Mutating a nanobody against a cyanobacterial iron-sulfur cluster assembly accessory protein

The starting design was a nanobody that met its target, an iron-sulfur cluster assembly accessory protein from Cyanobacteriota, with all three CDR loops. Every structure and binding outcome here was predicted, and none was tested by experiment.

Target: MTVRLSPTAAREIERQRTVRDRPNSLVHLSVRTGGCSGLYYVMDLVDTAAEGDRICYSGNLTIAIDASSTSYLENLALDYGEDLMGGSFRFQNPQAIQHCSCGHSFKTASD

Starting nanobody: QVQLVESGGGLVQAGGSLRLACIASGRTSGIYAMAWFRQAPGKEREFVAAINWDFGETYYGESVKGRFTISRDNAKNTVYLQMNRLKPEDTAVYFCAAGLALFSAASFPESYDFWGQGTQVTVSS

This is the structural model for those sequences.
């Protein structure tokens, strides 16, 4: 299981850890059913990994991946781009065959 | 702990306008997004609009797109919903919501961690 953060994504996550006063928190990634394309990403800061989470490291950040989501997120590259009035995380996901125009939901080949 | 207080609801004739406000207090530095949902009697809660707190990206439900505008004032920790060309089917209790997740689907109630008590909007024909 490999999930990689770009330098810009890592910096934004560290900024959020600071803003929220949670400097020791882990990045938690999961995939849930729903949204316009059938599956959607959830990314949170959590204090501890849940039982069964797969652990990855990217720089100084610990990433906990929900056990049921690992097949959907294999080789995910997470980026962060700033545009006009702000920025957003971008999921470069080899498992996704299509993303919704909003970028929040996706489909895989198996469904 | 985040507390949300809505205001601006009321009775208005069809075709009219209202502006709702939601003031966030408490530990607001952790908010990533704020949203409006509505619930009419006997119906499920419906997504209305959402805004990214830091960056201002906006999202709208199909039934309100083009008529409603969500905006924010970060200095006042306030989110607004401007509702124009109101219709009787817009009658509902409107709830403000705030979420802490760094990324999630804006239209799902499960994406939001804190909720206000709601403000009634009634649109007469």
């Amino acid at each position: 299981m490999t999930v990689r953060l770009s330098p810009t994504a890592a910096r934004e996550i560290e900024r959020q850890r600071t803003v929220r006063d949670r400097p020791n928190s882990l990045v938690h990634l999961s995939v849930r059913t729903g949204g316009c394309s059938g599956l959607y990403y959830v990314m949170d800061l959590v204090d501890t990994a849940a039982e069964g989470d797969r652990i990855c490291y990217s720089g100084n950040l610990t990433i906990a991946i929900d056990a049921s989501s690992t097949s959907y997120l294999e080789n995910l590259a997470l980026d962060y781009g700033e545009d006009l009035m702000g920025g957003s995380f971008r999921f470069q996901n080899p498992q996704a065959i299509q993303h919704c125009s909003c970028g929040h939901s996706f489909k895989t080949a198996s469904d | 702990q985040v507390q949300l207080v809505e205001s601006g609801g009321g009775l208005v004739q069809a075709g009219g306008s209202l502006r709702l406000a939601c003031i966030a207090s408490g530990r607001t530095s952790g908010i990533y997004a704020m949203a409006w949902f509505r619930q009419a009697p006997g119906k499920e809660r419906e997504f209305v609009a959402a805004i990214n707190w830091d960056f201002g990206e906006t999202y709208y439900g199909e039934s309100v797109k083009g008529r409603f505008t969500i905006s924010r004032d970060n200095a006042k920790n306030t989110v607004y919903l401007q509702m124009n060309r109101l219709k009787p089917e817009d009658t509902a209790v409107y709830f403000c919501a705030a979420g802490l997740a760094l990324f999630s689907a804006a239209s799902f109630p499960e994406s939001y961690d804190f909720w206000g008590q709601g403000t009634q909007v009634t649109v007469s024909s």

Numbering runs sequentially along each chain, without an antibody scheme. In CDR3, Leu102 and Phe103 formed backbone hydrogen bonds with target Met43 and laid their side chains on a largely hydrophobic patch, while Ala105 and Phe108 rested on target Tyr40. CDR1 lay along the target helix bearing Gln16 and Arg20. In CDR2, Asp54 paired with target Arg15, and Phe55 covered target Tyr80, Gly86 and Gly87. This was the first parent sequence, the best so far, against which new designs were compared.

The first design, Y59F/S104Q/A106S, was less likely to bind, by the model. Binder Tyr59 had leaned on target His104, and the other two residues had only brushed the target. No reliable pose emerged, so the cause was unclear.

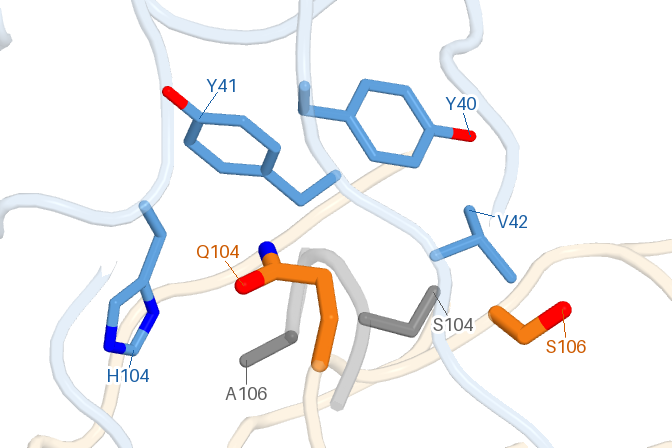
S104Q and A106S near target Tyr40, Tyr41, Val42 and His104, with old side chains gray, new ones orange and target residues blue. Here and below, any dashes link polar atoms that lie close in one sampled model; the text goes by what most predictions agree on, which may be fewer bonds.

L100T made binding more likely, by the model, and entered the parent sequence. Like leucine, threonine hydrogen-bonded to target Arg20 through its backbone. Its smaller, more polar side chain may have suited these charged surroundings, but the unchanged contact did not explain the gain.

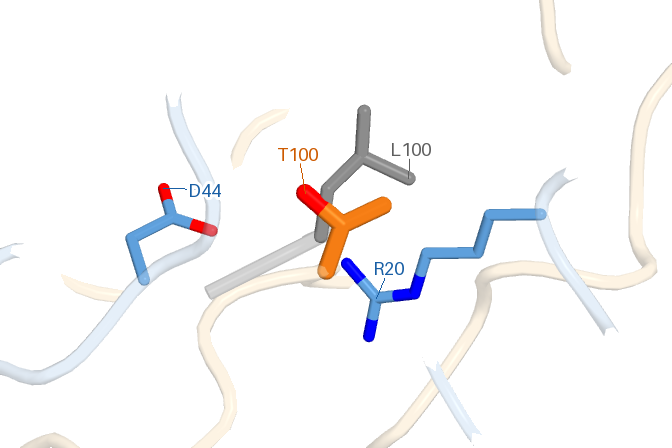
L100T beside target Arg20 and Asp44.

With Y32F/F55Y/S104D, the model judged binding less likely. Binder Tyr32 had hydrogen-bonded to target Glu12 and lain against Gln16 and Phe89; phenylalanine, lacking the hydroxyl, merely grazed Arg20. New bonds from binder Tyr55 to target Glu12 and from binder Asp104 to target Arg32 evidently did not compensate.

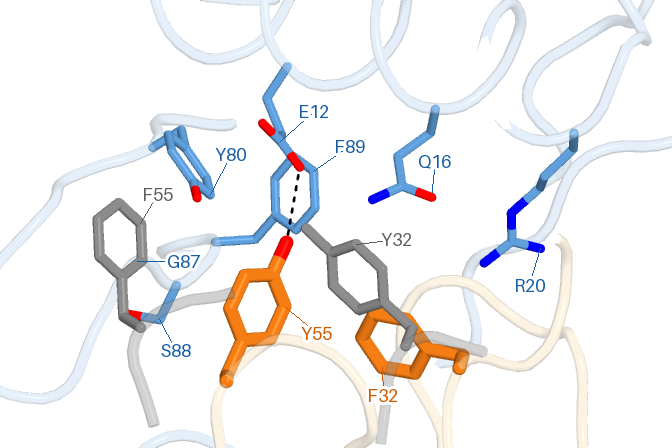
F55Y and Y32F among target Glu12, Gln16, Arg20, Tyr80, Gly87 and Phe89.

N52D/T100S/A101S was far less likely to bind, by the model, and could not be placed with confidence. Binder Ala101 had rested against target Asp44, and Asn52 had skimmed target Gly87 and Ser88. Added polarity may have been costly in these spots, though no mutation was isolated.

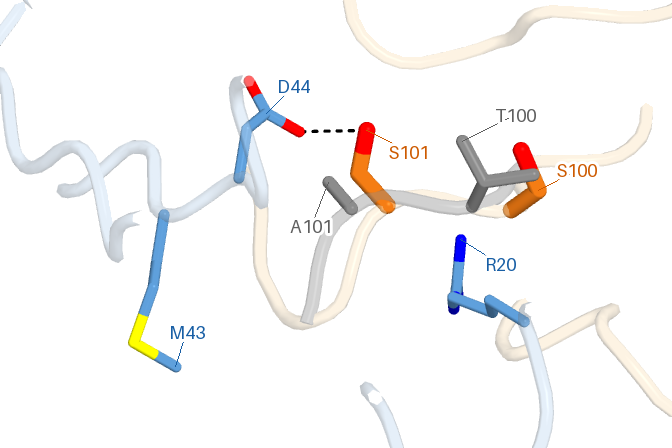
A101S and T100S near target Arg20, Met43 and Asp44.

For N52G/Y59H/T100P, the predicted chance of binding fell sharply, leaving no dependable pose. Glycine loosens a backbone and proline restricts it, so the loops may have changed shape, disturbing the bond from binder position 100 to target Arg20.

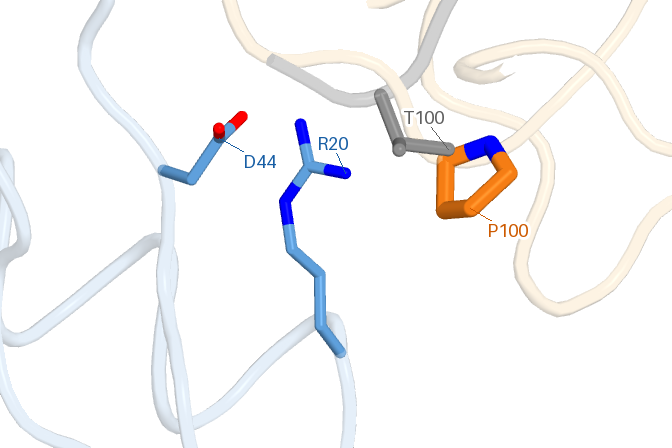
T100P beside target Arg20 and Asp44.

G30D/A105P was more likely to bind, by the model, and was carried forward. Binder Asp30 kept the backbone bond to target Arg20 and added a salt bridge to Arg22, a natural match for this basic stretch. Binder Pro105 retained target Tyr40 and reached His104, which binder Tyr59 released. Binder Arg27 also gained a hydrogen bond to the backbone of target Arg20, despite nearing the like charge of Arg22. Either mutation could have driven the gain.

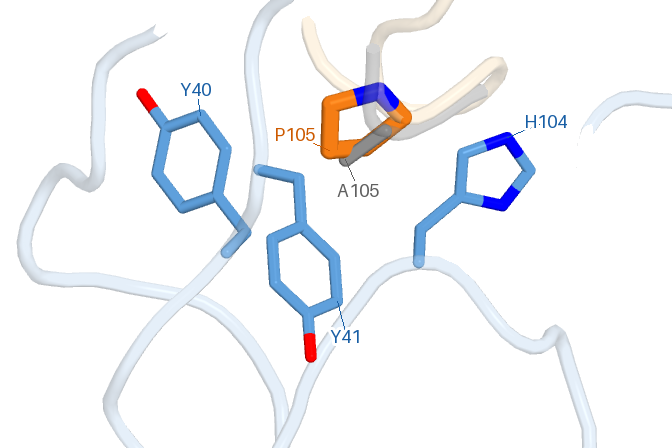
A105P with target Tyr40, Tyr41 and His104.

The model rated Y32H/F55L/T100V/L102N much less likely to bind and found no convincing pose. Binder Leu102 had nestled against target Gln16, Met43 and Leu45. A polar amide plausibly fitted poorly there, although three other mutations shared the suspicion.

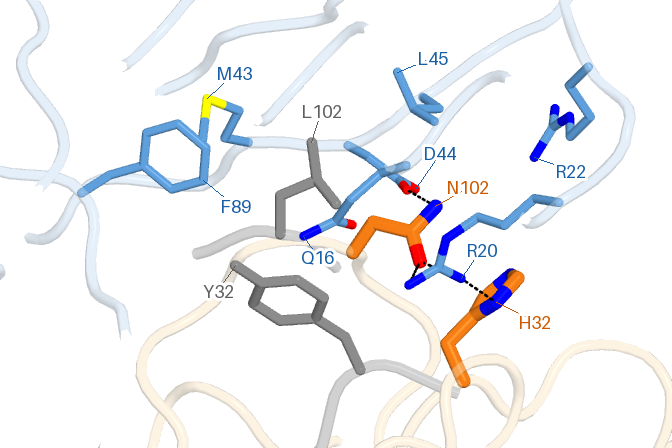
L102N and Y32H near target Gln16, Arg20, Met43, Leu45 and Phe89.

Y32N/D54R/S104A/S111V raised the modelled likelihood of binding and became the parent sequence. Binder Asp54 had paired with target Arg15 but sat near the like charge of Glu12. Arginine reversed that arrangement, bridging to target Glu12 and Glu82 while lying against Arg15. Binder Ala104 kept its backbone bond to target His104 and settled against Val42. Binder Asn32 gave up close contact with target Gln16, and Val111 came within light reach of the target. The salt bridges may have helped, but the credit belonged to the set.

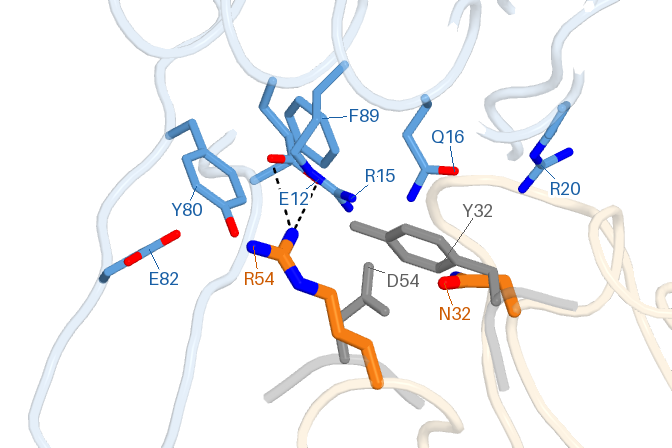
D54R and Y32N among target Glu12, Arg15, Gln16, Arg20 and Glu82.

Binding was far less likely, by the model, for R54E/F103W/P105W, which had no trustworthy pose. Binder Phe103 had fitted among target Tyr41, Met43, Phe89, Phe91 and His104, where tryptophan may have been too large. The design also added bulk at binder position 105 and put an acid where arginine had faced two target glutamates.

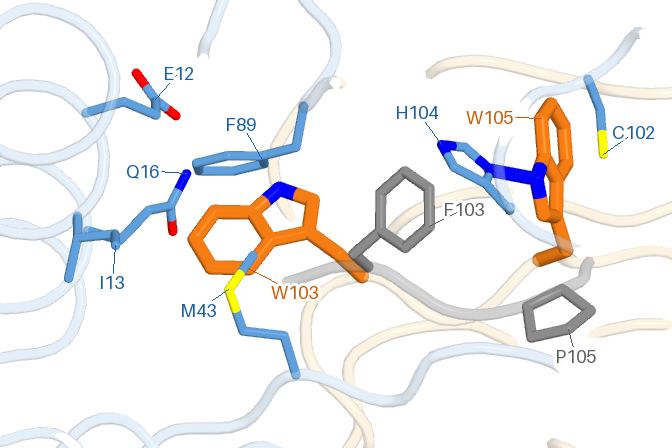
F103W and P105W with target Glu12, Ile13, Gln16, Met43, Phe89 and His104.

R27Y/T100E/V111Q came out much less likely to bind, by the model, with its placement unresolved. It removed the arginine that had bonded to the backbone of target Arg20. An acid at binder position 100 might have seemed a partner for Arg20, but brought no rescue.

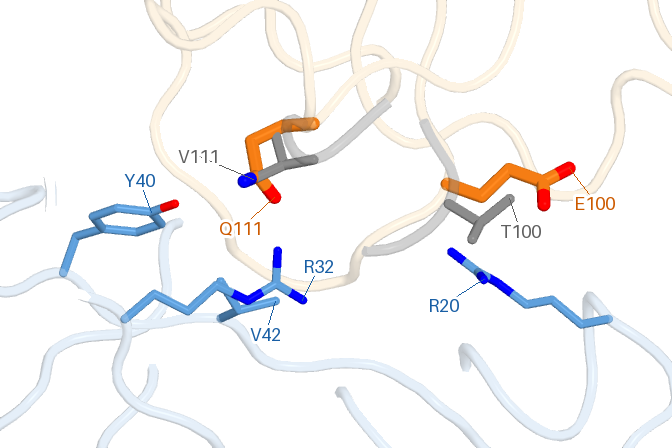
V111Q and T100E near target Arg20, Arg32, Tyr40 and Val42.

S29N/R54N was about as likely to bind as the parent sequence, by the model, and was not adopted. Binder position 29 still only skimmed target Val19 and Arg20. Binder Asn54 lost both salt bridges, but also the repulsion from target Arg15. The draw suggested that those bridges were dispensable on this mixed-charge surface.

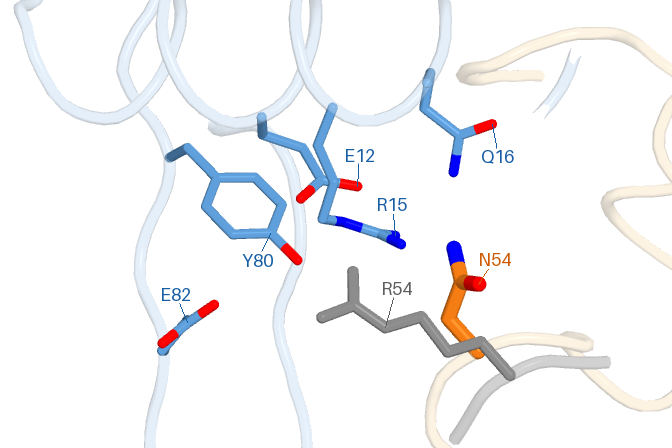
R54N facing target Glu12, Arg15, Gln16, Tyr80 and Glu82.

R54H/T100D/L102W made binding far less likely, by the model, and yielded no credible complex. Tryptophan may have crowded the site of binder Leu102, pushing its backbone away from target Met43, though the other mutations could also have contributed.

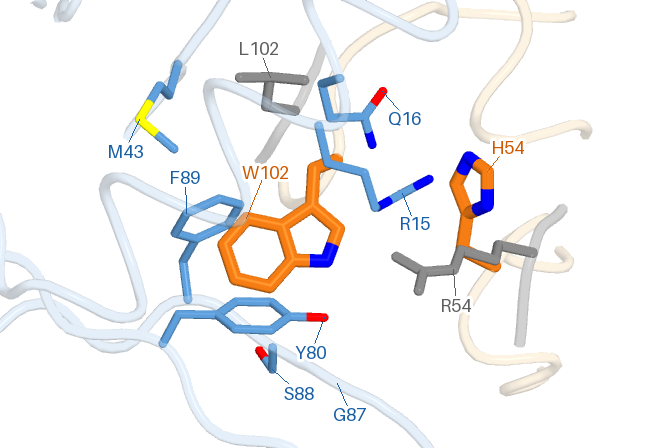
L102W and R54H, overlaid on the parent's pose, near target Arg15, Gln16, Met43, Tyr80 and Phe89.

With L102F/F108W/E110D, predicted binding became much less likely, and the pose was uncertain. Binder Glu110 had been peripheral, whereas Leu102 had sat centrally and Phe108 had covered target Gly34, Gly35 and Tyr40. Both replacements stayed hydrophobic, so size or shape was a plausible problem.

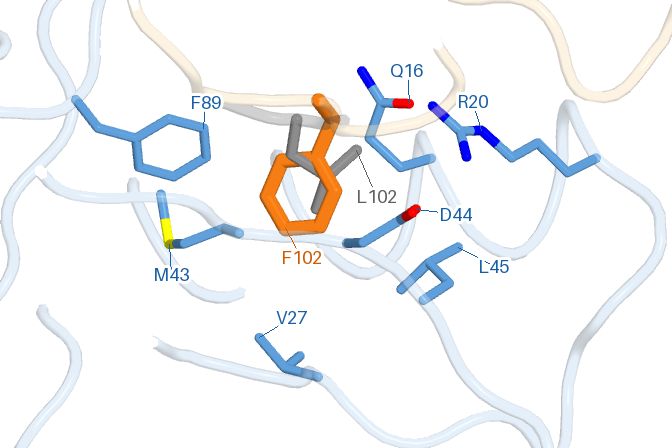
L102F among target Gln16, Arg20, Met43, Asp44, Leu45 and Phe89.

S29L/T58P/F108I was more likely to bind, by the model, and replaced the parent sequence. Binder Ile108 left the two target glycines but held Tyr40, against which binder Val111 now also settled. Binder Leu29 remained marginal, and Pro58 made no lasting contact. Compact side chains may have fitted better around target Tyr40, or proline may have steadied CDR2.

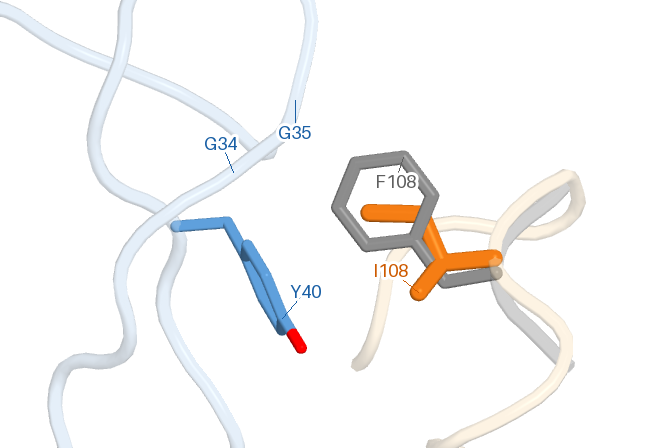
F108I with target Gly34, Gly35 and Tyr40.

V111Y lowered the likelihood of binding, by the model. Tyrosine leaned on target Val42 instead of Tyr40. Elsewhere, binder Asp30 moved against target Arg20 but lost its bridge to Arg22, and binder Pro105 left target His104. One bulky residue had apparently shifted the wider interface.

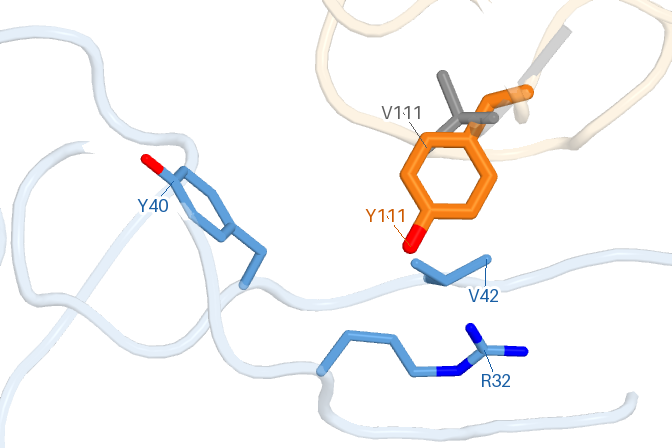
V111Y near target Arg32, Tyr40 and Val42.

By the model, F55S/T100Y/F103L/V111W was far less likely to bind, and no firm pose was found. It removed the binder rings that had covered target Gly86 and Gly87 and filled the pocket by target Phe89 and Phe91. Lost hydrophobic contact was a reasonable suspect, as was bulk at binder position 111.

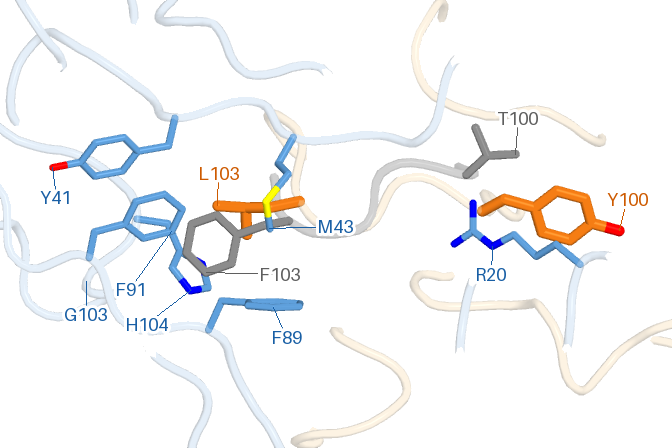
F103L and T100Y near target Arg20, Tyr41, Met43, Phe89, Phe91 and His104.

R27K/T100Y/V111I left binding less likely, by the model. Binder Lys27 lost arginine's bond to the backbone of target Arg20, and Ile111 only grazed target Tyr40 and Val42. Binder Tyr100 preserved the backbone bond to Arg20, so that contact could survive a large side chain.

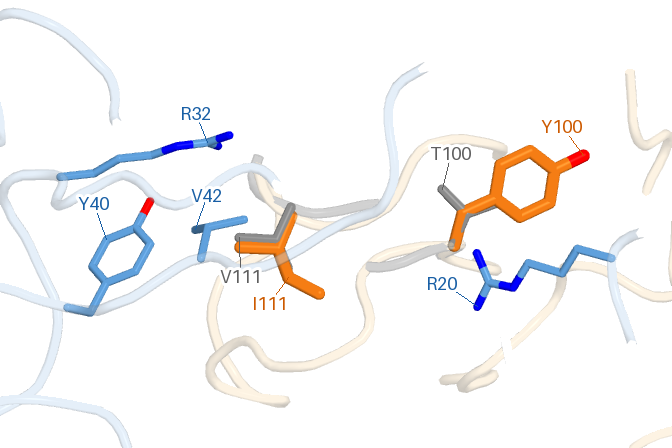
V111I and T100Y near target Arg20, Arg32, Tyr40 and Val42.

The best design overall came from the S29L/T58P/F108I step and also carried L100T, G30D/A105P and Y32N/D54R/S104A/S111V. By the model, it was far more likely to bind than the starting nanobody, with a confidently predicted interface.

Final nanobody: QVQLVESGGGLVQAGGSLRLACIASGRTLDINAMAWFRQAPGKEREFVAAINWRFGEPYYGESVKGRFTISRDNAKNTVYLQMNRLKPEDTAVYFCAAGTALFAPASIPEVYDFWGQGTQVTVSS

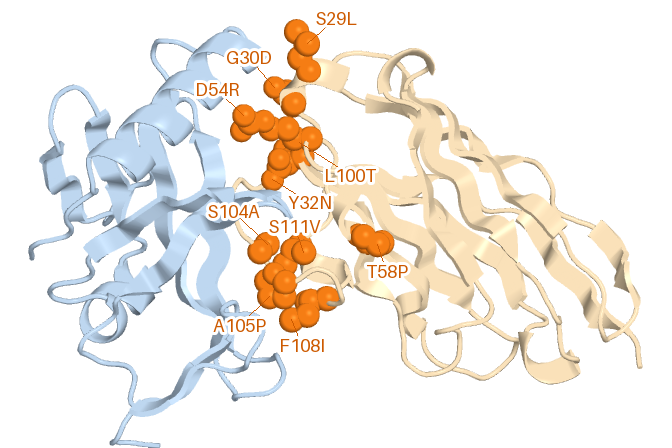
The whole final complex, with the target pale blue, the binder pale orange and side chains that differ from the start as orange spheres.

The predictions favored a CDR3 paired through its backbone with target Met43, with Leu102 against target Leu45 and Phe103 in the aromatic pocket. Every design that changed either binder residue did far worse, though always alongside other mutations. Around target Tyr40 and His104, they favored compact nonpolar binder residues: Ala104, Pro105, Ile108 and Val111. Near target Arg20 and Arg22, they favored binder Thr100, Asp30 and Arg27. In CDR2, Phe55 stayed over the target glycines, while position 54 accepted arginine or asparagine. The changes to avoid were tyrosine at binder position 111 and, less certainly, larger or polar residues at 102 and a different side chain size at 103.